# Fitting a minibinder to a DUF1934 protein

Let's begin with the surface our binder covers: a run of beta strands and their connecting loops, where hydrophobic side chains lie among charged and polar ones. It belongs to a DUF1934 domain-containing protein from Gemella.

Here is the target: MDSKIKITTYVDSEKIHEESYLGSFLEQTSSEKISYSDKNNKKIKIFIDKIKESVSIEKDDSKMYLAYTKTSNDYSTQYGQMKLETQLVNISKKTKNNLTLYEIVYNIHFGSNDKQKNKLKILVKNI

And here is our starting minibinder, 64 residues with three helices: MTEREQFEAAYQFIKQAAKDNGLKVSDKDTRPMADIVSKLEDPGGSAKTYRRLARELIIRFKNN

Structure prediction before any mutation:
Amino acid sequence: MDSKIKITTYVDSEKIHEESYLGSFLEQTSSEKISYSDKNNKKIKIFIDKIKESVSIEKDDSKMYLAYTKTSNDYSTQYGQMKLETQLVNISKKTKNNLTLYEIVYNIHFGSNDKQKNKLKILVKNI
Amino acid sequence: MTEREQFEAAYQFIKQAAKDNGLKVSDKDTRPMADIVSKLEDPGGSAKTYRRLARELIIRFKNN
């Protein structure tokens, strides 16, 4: 289904990005899928698993997985391994008429002592 | 933000992270690090994320 998708991103409580895209919203019994292309023609897929209570965010070749259990993403570089740990803090969904609002709060851990709190707001308007 | 703009932002964050660690890093060494950082982003693209990734990568470069 064709949809207007507004993405708003907060890092450490500061709004850092807000932009609208044309894409699609697929609502199924156990999952929901939001898809759009960004301004660089990179395909973004956001998959929300209602059974596992998890979020998968894909951007072309990269994937970030958010779950209430800490999840490790390891990246090999010529300087060694970079480990980014993600942890979902909260998912909320509100639906009113043709509007659906997701708020996804998660942490990213950079090494042992550095933590970033992210909030992703997704507003979907079915057209 | 274009791919070129993403790379250029990452490049500047690598240079700043190097400076913060008392390092001078050549263009030859900076460019591969900027490429890595620019490809590791959250879905909204975040200067704070680039800055944090650049810092982690410079620490590994320094210790390598």
């Amino acid at each position: 289904m064709d949809s207007k998708i507004k993405i708003t991103t907060y890092v450490d409580s500061e709004k850092i990005h807000e932009e609208s895209y044309l894409g699609s919203f697929l609502e199924q019994t156990s999952s929901e899928k939001i898809s759009y292309s960004d301004k660089n023609n990179k395909k973004i897929k956001i998959f929300i698993d209602k059974i596992k209570e998890s979020v998968s965010i894909e951007k072309d070749d990269s994937k970030m997985y958010l779950a209430y259990t800490k999840t490790s993403n390891d990246y090999s570089t010529q300087y060694g391994q970079m480990k980014l740990e993600t942890q979902l803090v909260n998912i909320s969904k509100k639906t009113k008429n043709n509007l659906t609002l997701y708020e996804i709060v998660y942490n990213i851990h950079f090494g042992s002592n550095d933590k970033q709190k992210n909030k992703l707001k997704i507003l979907v308007k079915n057209i | 933000m274009t791919e070129r703009e993403q790379f250029e932002a990452a490049y500047q964050f690598i240079k700043q992270a190097a400076k913060d660690n008392g390092l001078k890093v050549s263009d030859k060494d900076t460019r591969p690090m900027a490429d890595i950082v620019s490809k590791l982003e959250d879905p909204g693209g975040s200067a704070k994320t680039y800055r944090r990734l650049a810092r982690e990568l410079i620490i590994r470069f320094k210790n390598n």

Every structure and every effect you will meet is computed by a predictive model, not measured. Each round ranks a variant against the baseline, meaning the best design so far. Substitutions are always in the binder.

## The loop between helices 2 and 3, and its surroundings

Round 1 is D42F, in the loop after helix 2, and it likely makes a far tighter binder than the start. With aspartate, the binder cannot be placed reliably on the target. With phenylalanine it can, and the ring rests against the target's I57, E58, K59, S62, K63 and M64. Presumably isoleucine, methionine and the lysines' carbon stems offer a ring a good place to hide from water. We carry D42F forward.

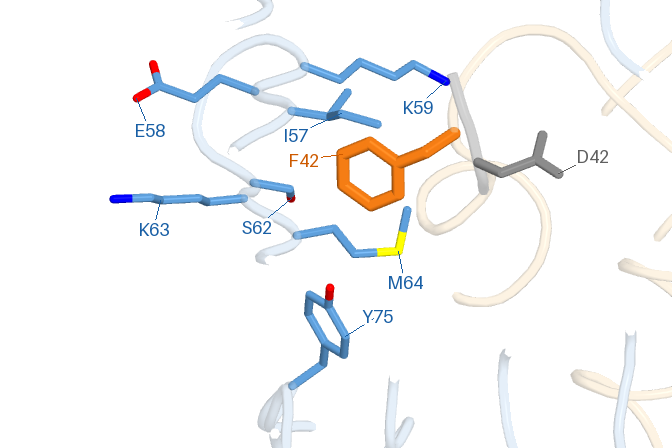
D42F, with the old side chain in gray, the new one in orange, and target residues including I57, K59 and M64 in blue. Only one of the repeated predictions is pictured each time, with dashes for its possible hydrogen bonds; the text follows the consensus of the predictions, so the two can differ.

A quick pass on round 2, T2H/D29F/E56L: it seems to hurt predicted binding badly. Near the N-terminus, position 2 still only grazes target N40. Position 29, in helix 2, gives up a faint contact with target Y79, while 56, in helix 3, stays against target F110. Elsewhere, binder I36, F42 and R52 lose their packing with target Y79, K63 and D114, respectively. We cannot single out a culprit, and keep none of the three.

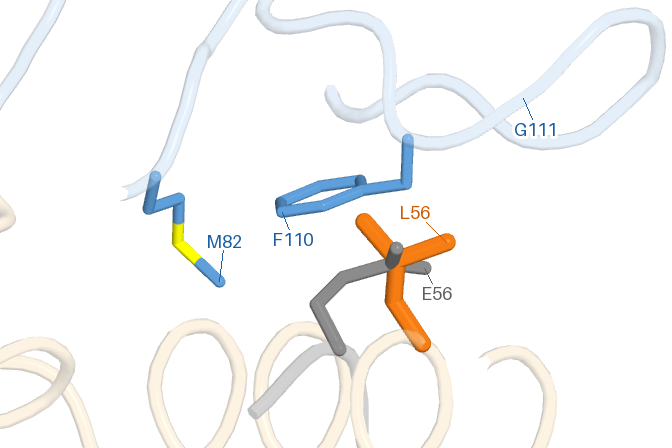
E56L beside target M82, F110 and G111.

With F42I, round 3, the binder should hold the target less avidly than the baseline. Isoleucine leaves the ring's partners for target L84, and the pose shifts: binder E41 takes over from binder E3 in a salt bridge with target K42. Hydrophobicity alone is apparently not enough here, so the broad, flat F42 stays.

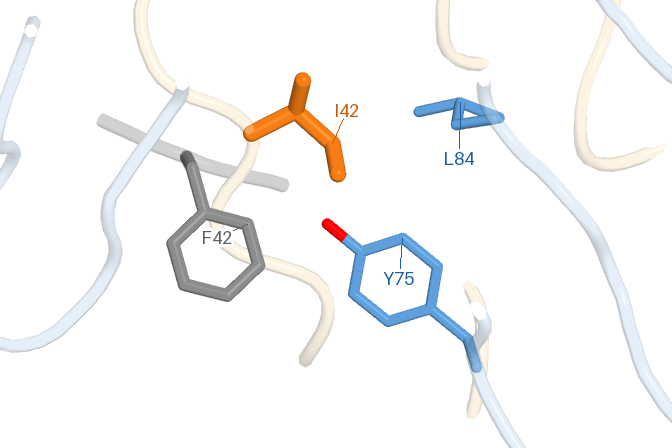
F42I near target Y75 and L84, with the old binder laid onto the new pose.

Next door, round 4's P43S likely tightens binding a great deal. Proline leans on target I57, whereas serine makes a backbone hydrogen bond to target T9 and another hydrogen bond to target N118. Serine has a backbone NH and a hydroxyl, both missing from proline, which may be why it suits these strands. P43S joins the baseline.

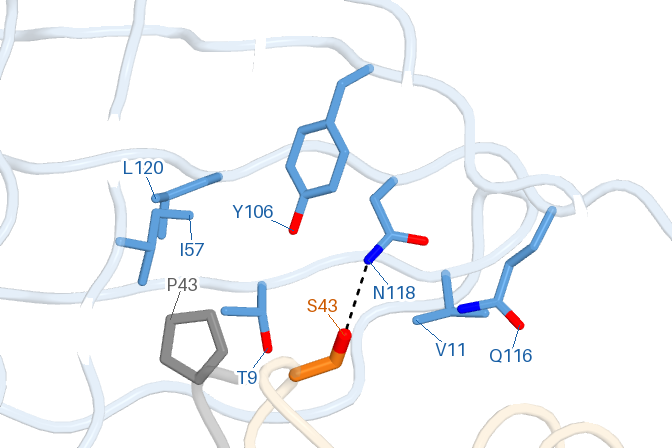
P43S among target residues including T9, I57 and N118.

## Helix 3 and the approaches to the loop

Round 5 combines a loop substitution with two in helix 3, G44L/R55M/L57I, and predicted binding appears to suffer. L44 settles against target H17, which glycine only brushes. Position 55 has no stable partner either way, and I57 keeps leucine's contacts with target Y79 and M82. Binder K39 does lose its backbone hydrogen bond to target S62, but we cannot tell which substitution is responsible. The baseline stands.

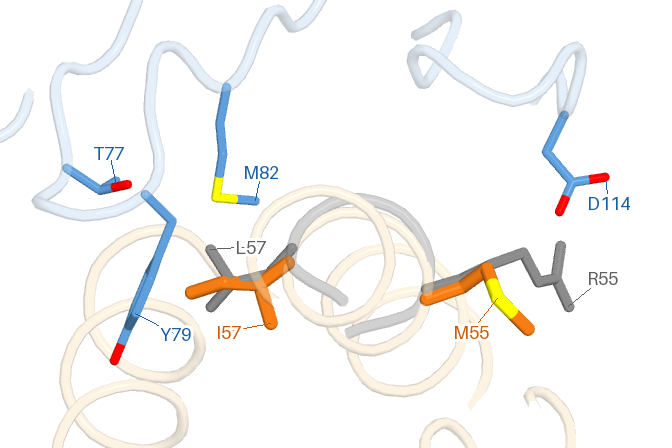
L57I and R55M with target T77, Y79, M82 and D114.

In round 6, the binder with R52V in helix 3 should bind less avidly than the baseline. Look at what arginine does: it forms salt bridges with target D12 and D114, hydrogen bonds to target Q116 and lies against target F110. Valine keeps only the F110 contact. This acidic patch probably favors a long, positive side chain, and we keep R52.

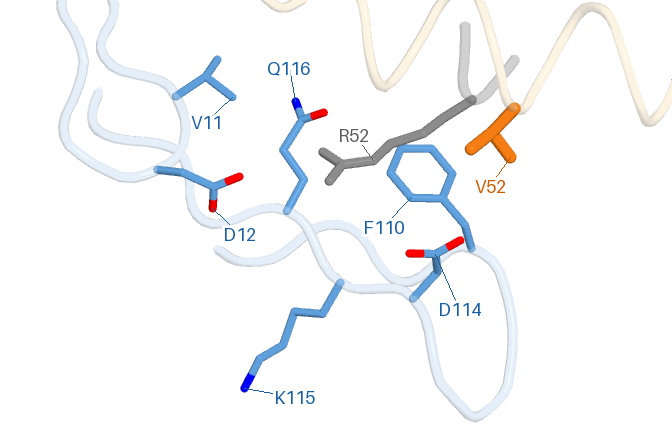
R52V facing target residues including D12, F110, D114 and Q116.

Round 7, K39Y in helix 2, likely gives a far looser binder. Lysine makes a backbone hydrogen bond to target S62, and with tyrosine the whole binder has no dependable placement. A backbone contact hardly explains that, though the ring may be too bulky here. We set it aside.

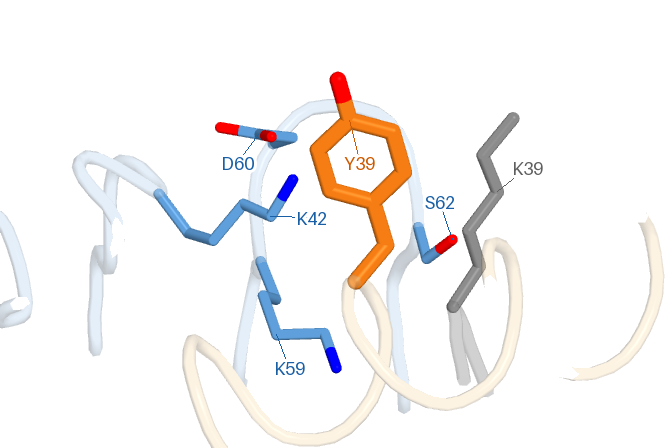
K39Y laid onto the earlier design's pose, near target K42, K59, D60 and S62.

A quick look at round 8, G45I in the loop: it seems to damage predicted binding severely. Both residues merely skim target I16, yet binder M1, K39 and L53 lose contacts with target N40, S62 and L84, respectively. Perhaps the loop needs a backbone shape that glycine adopts easily and branched isoleucine resists. Glycine stays.

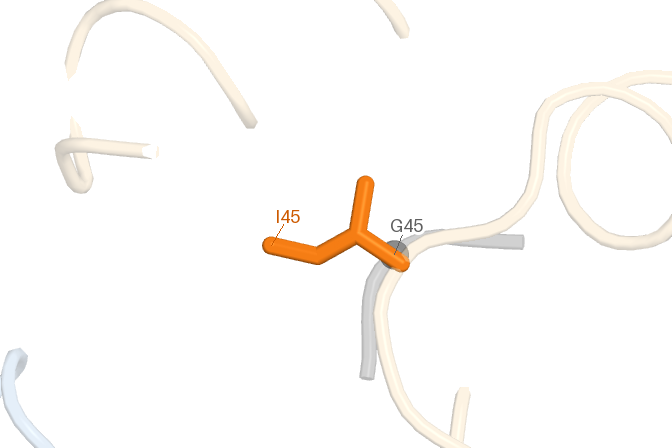
G45I, with no target residue close enough to draw.

Round 9 brings E56Y to helix 3, and this binder should bind more avidly than the baseline. Glutamate touches just target F110. Tyrosine spreads across the target's M82, K83, L84, F110 and G111, and hydrogen bonds to the backbone of K83. A ring with a polar tip plausibly suits a greasy patch bordered by exposed backbone. We take E56Y forward.

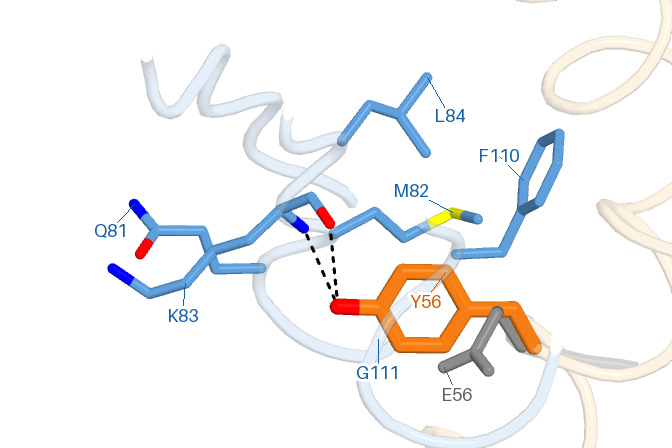
E56Y against target residues including M82, K83, L84 and F110.

## Around the target's Y79 loop and the nearby strands

In round 10, F61H, late in helix 3, likely loosens binding sharply. Phenylalanine sits against target Y79, while histidine finds no lasting contact, and binder I36 loses that tyrosine too. This suggests a small hydrophobic cluster that the more polar ring fails to sustain in this design. F61 remains.

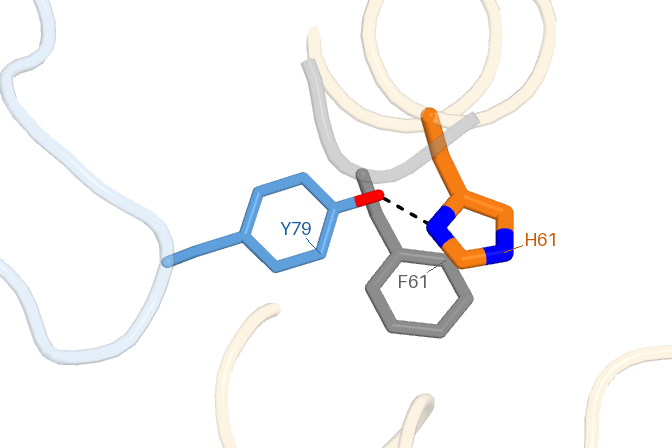
F61H beside target Y79.

Round 11, S38V in helix 2, seems neutral for predicted binding. Either residue makes a backbone hydrogen bond to target K59, which may be why the side chain matters little. Binder K39 and K48 lose their links to target S62 and D12 at no evident cost. The baseline keeps serine.

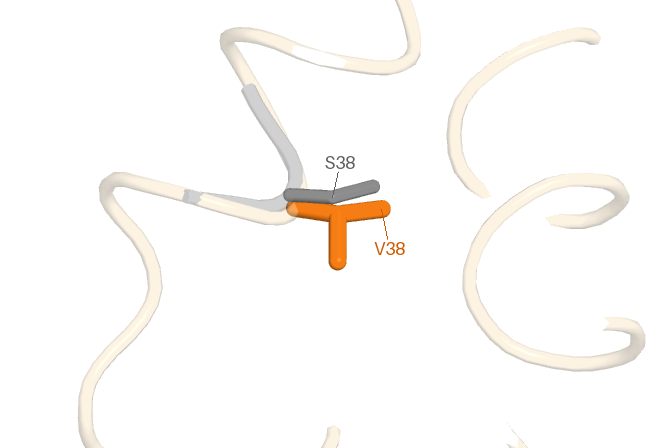
S38V, with no target residue near enough to show.

Round 12 is K39A/Y56E/F61H, and the binder should bind about as avidly as the baseline. A39 preserves the backbone bond to target S62. E56 trades tyrosine's broad footprint for contacts with target F110, G111 and S112, including hydrogen bonds to S112. And this time H61 does reach target Y79. Rounds 9 and 10 would lead you to expect a loss, so these effects apparently depend on their company. The baseline is unchanged.

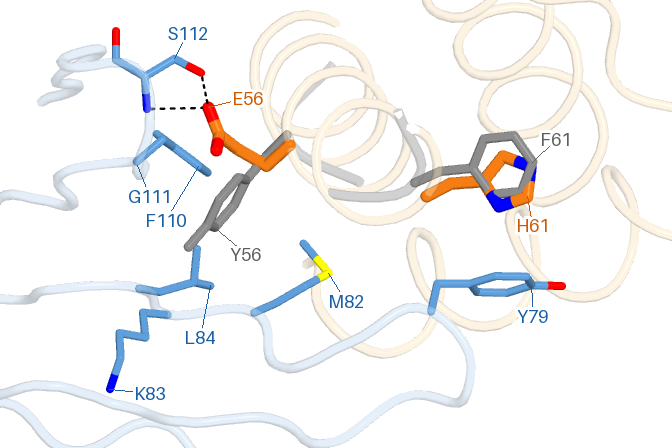
Y56E and F61H with target residues including Y79, F110 and S112.

R55F, in helix 3, is round 13, and it likely makes a much looser binder. In the current baseline, arginine forms a salt bridge with target D114. With phenylalanine, no convincing arrangement of the complex emerges. Lost charge pairing may contribute, but that bridge is absent from the baseline of round 5, so the ring itself may also be unwelcome. We keep R55.

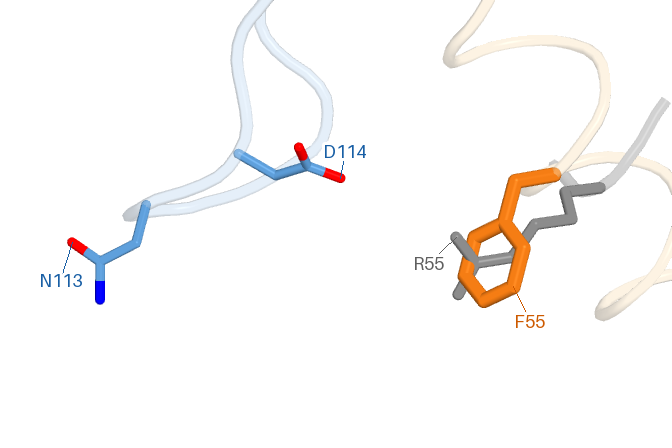
R55F near target N113 and D114.

A quick pass on round 14, R60V in helix 3: it seems to cost a great deal of predicted affinity. Arginine hydrogen bonds to the backbone of target Q81, whereas valine scarcely reaches target Y79. Binder K39 also loses its bond to target S62. In this setting, valine apparently gives up a polar contact and gets little packing in return, so the baseline holds.

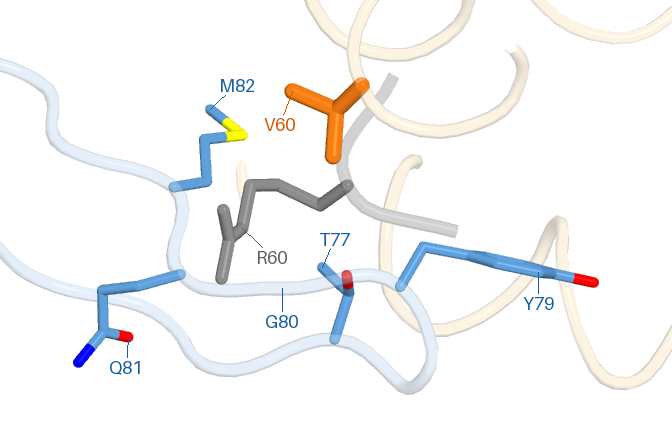
R60V beside target residues including Y79, G80 and Q81.

With D29A in helix 2, round 15, we expect binding about as avid as the baseline's. Aspartate's hydrogen bond to target Y79 gives way to a glancing touch. Such a bond may be worth little when water can satisfy both partners. D29 stays in place.

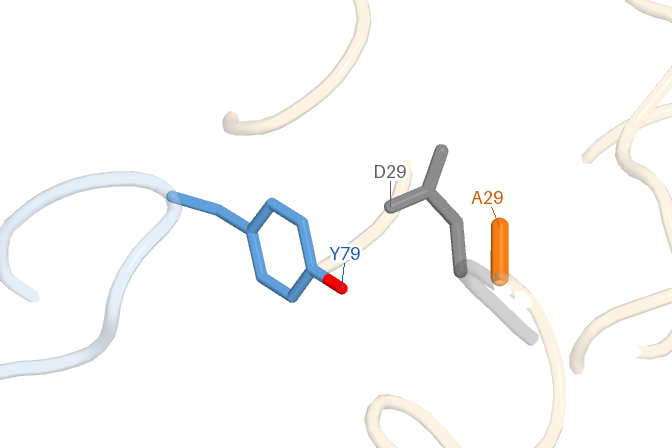
D29A next to target Y79.

Round 16, S38V/K39A/R60V, likely makes a tighter binder than the baseline. Positions 38 and 39 retain their backbone bonds to target K59 and S62. V60 again lacks arginine's hydrogen bond, but now nestles against target G80 and Q81, and binder D29 gains a backbone bond to target Y79. Recall that, alone, S38V is predicted to be neutral and R60V very harmful. The helix 2 substitutions may let valine seat differently, but the credit belongs to the set, and we carry all three forward.

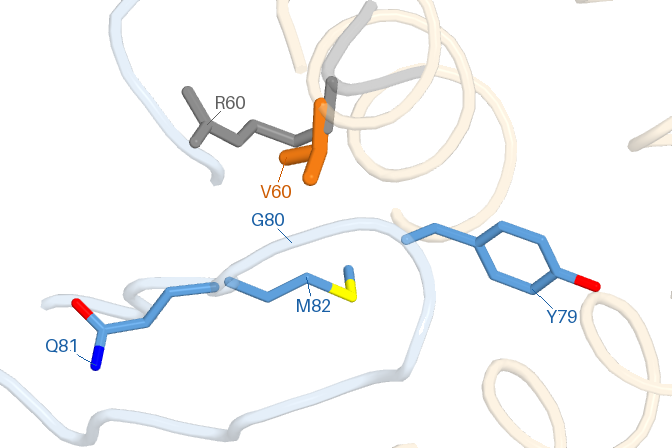
R60V with target Y79, G80, Q81 and M82.

## The chain ends and the acidic patch

Round 17, N64L at the C-terminus, seems to hurt predicted binding greatly. Asparagine lies against target Y79 and hydrogen bonds to its backbone. Leucine makes no persistent contact, and binder V60 slips off target Q81. The amide probably pins this end of the binder in a way a hydrocarbon cannot, so we retain N64.

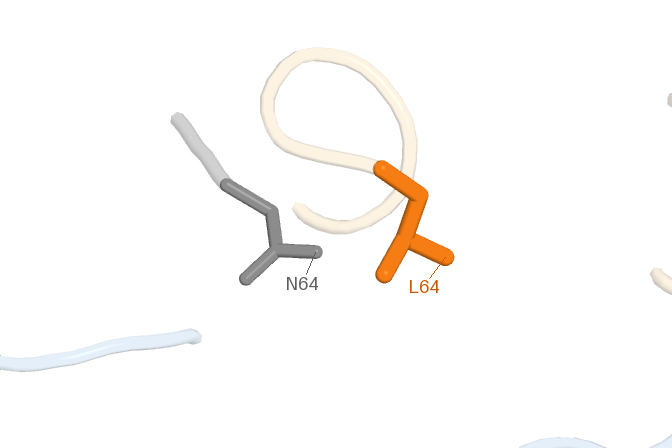
N64L, with the old binder laid onto the new pose and no target residue close enough to draw.

In round 18, the binder with T2Q/K48G/R52Y should bind less avidly than the baseline. Position 2 remains at the fringe of target N40. In helix 3, G48 gives up lysine's packing with target V11 and its salt bridge to target E14. Y52 still touches target F110 and D114, but loses arginine's links to target D12 and Q116. Removing positive charges beside acidic residues is a plausible cause, although no substitution is isolated here. We keep none of them.

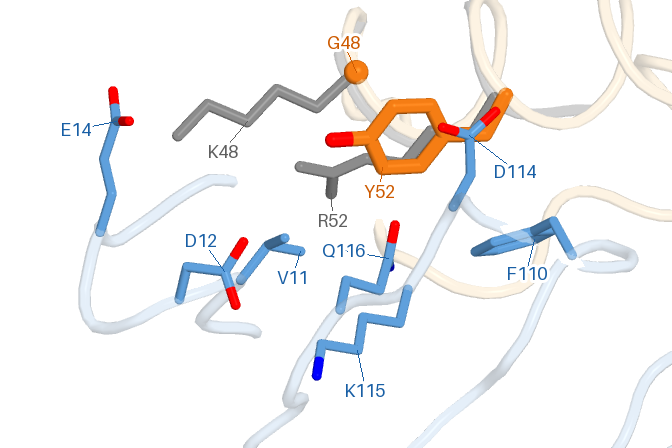
R52Y and K48G with target residues including V11, D12, E14, F110 and D114.

## What this surface asks of a binder

The best-ranked design is the one from round 16. It carries S38V/K39A/D42F/P43S/E56Y/R60V and is predicted to bind far more tightly than the start, with a confidently modelled interface.

Its sequence is: MTEREQFEAAYQFIKQAAKDNGLKVSDKDTRPMADIVVALEFSGGSAKTYRRLARYLIIVFKNN

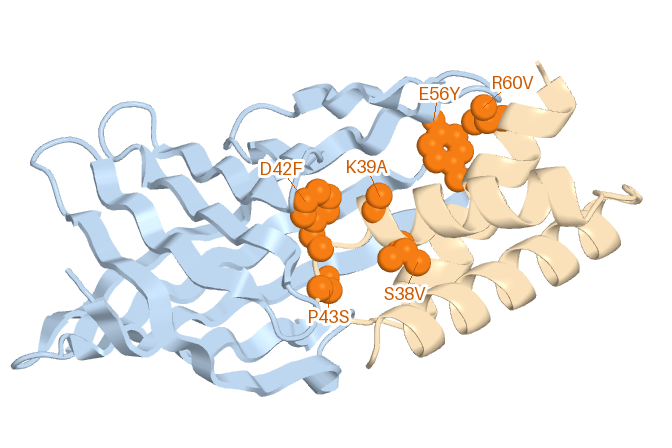
The whole final complex, with the target in pale blue, the binder in pale orange and the side chains that differ from the start as orange spheres.

So what should you take home? In the binder's loop, the predictions favor an aromatic ring at 42 against target I57 and M64, a small hydrogen-bonding residue at 43, and glycine at 45. Along helix 3, they favor tyrosine at 56 for the patch around target M82 and F110, and long, positive side chains at 48, 52 and 55 facing target E14, D12 and D114. The evidence for charge is clearest at 52.

Around target Y79, they favor phenylalanine at 61 and asparagine at 64. Binder positions 38 and 39 work through their backbones, and valine and alanine there are favored together with valine at 60.

The predictions argue against aspartate or isoleucine at 42, proline at 43, tyrosine at 39, isoleucine at 45, and stripping the positive charges that face the acidic patch. They also warn against simply adding up single effects: at 60 and 61, the same substitution fares differently depending on what changes with it.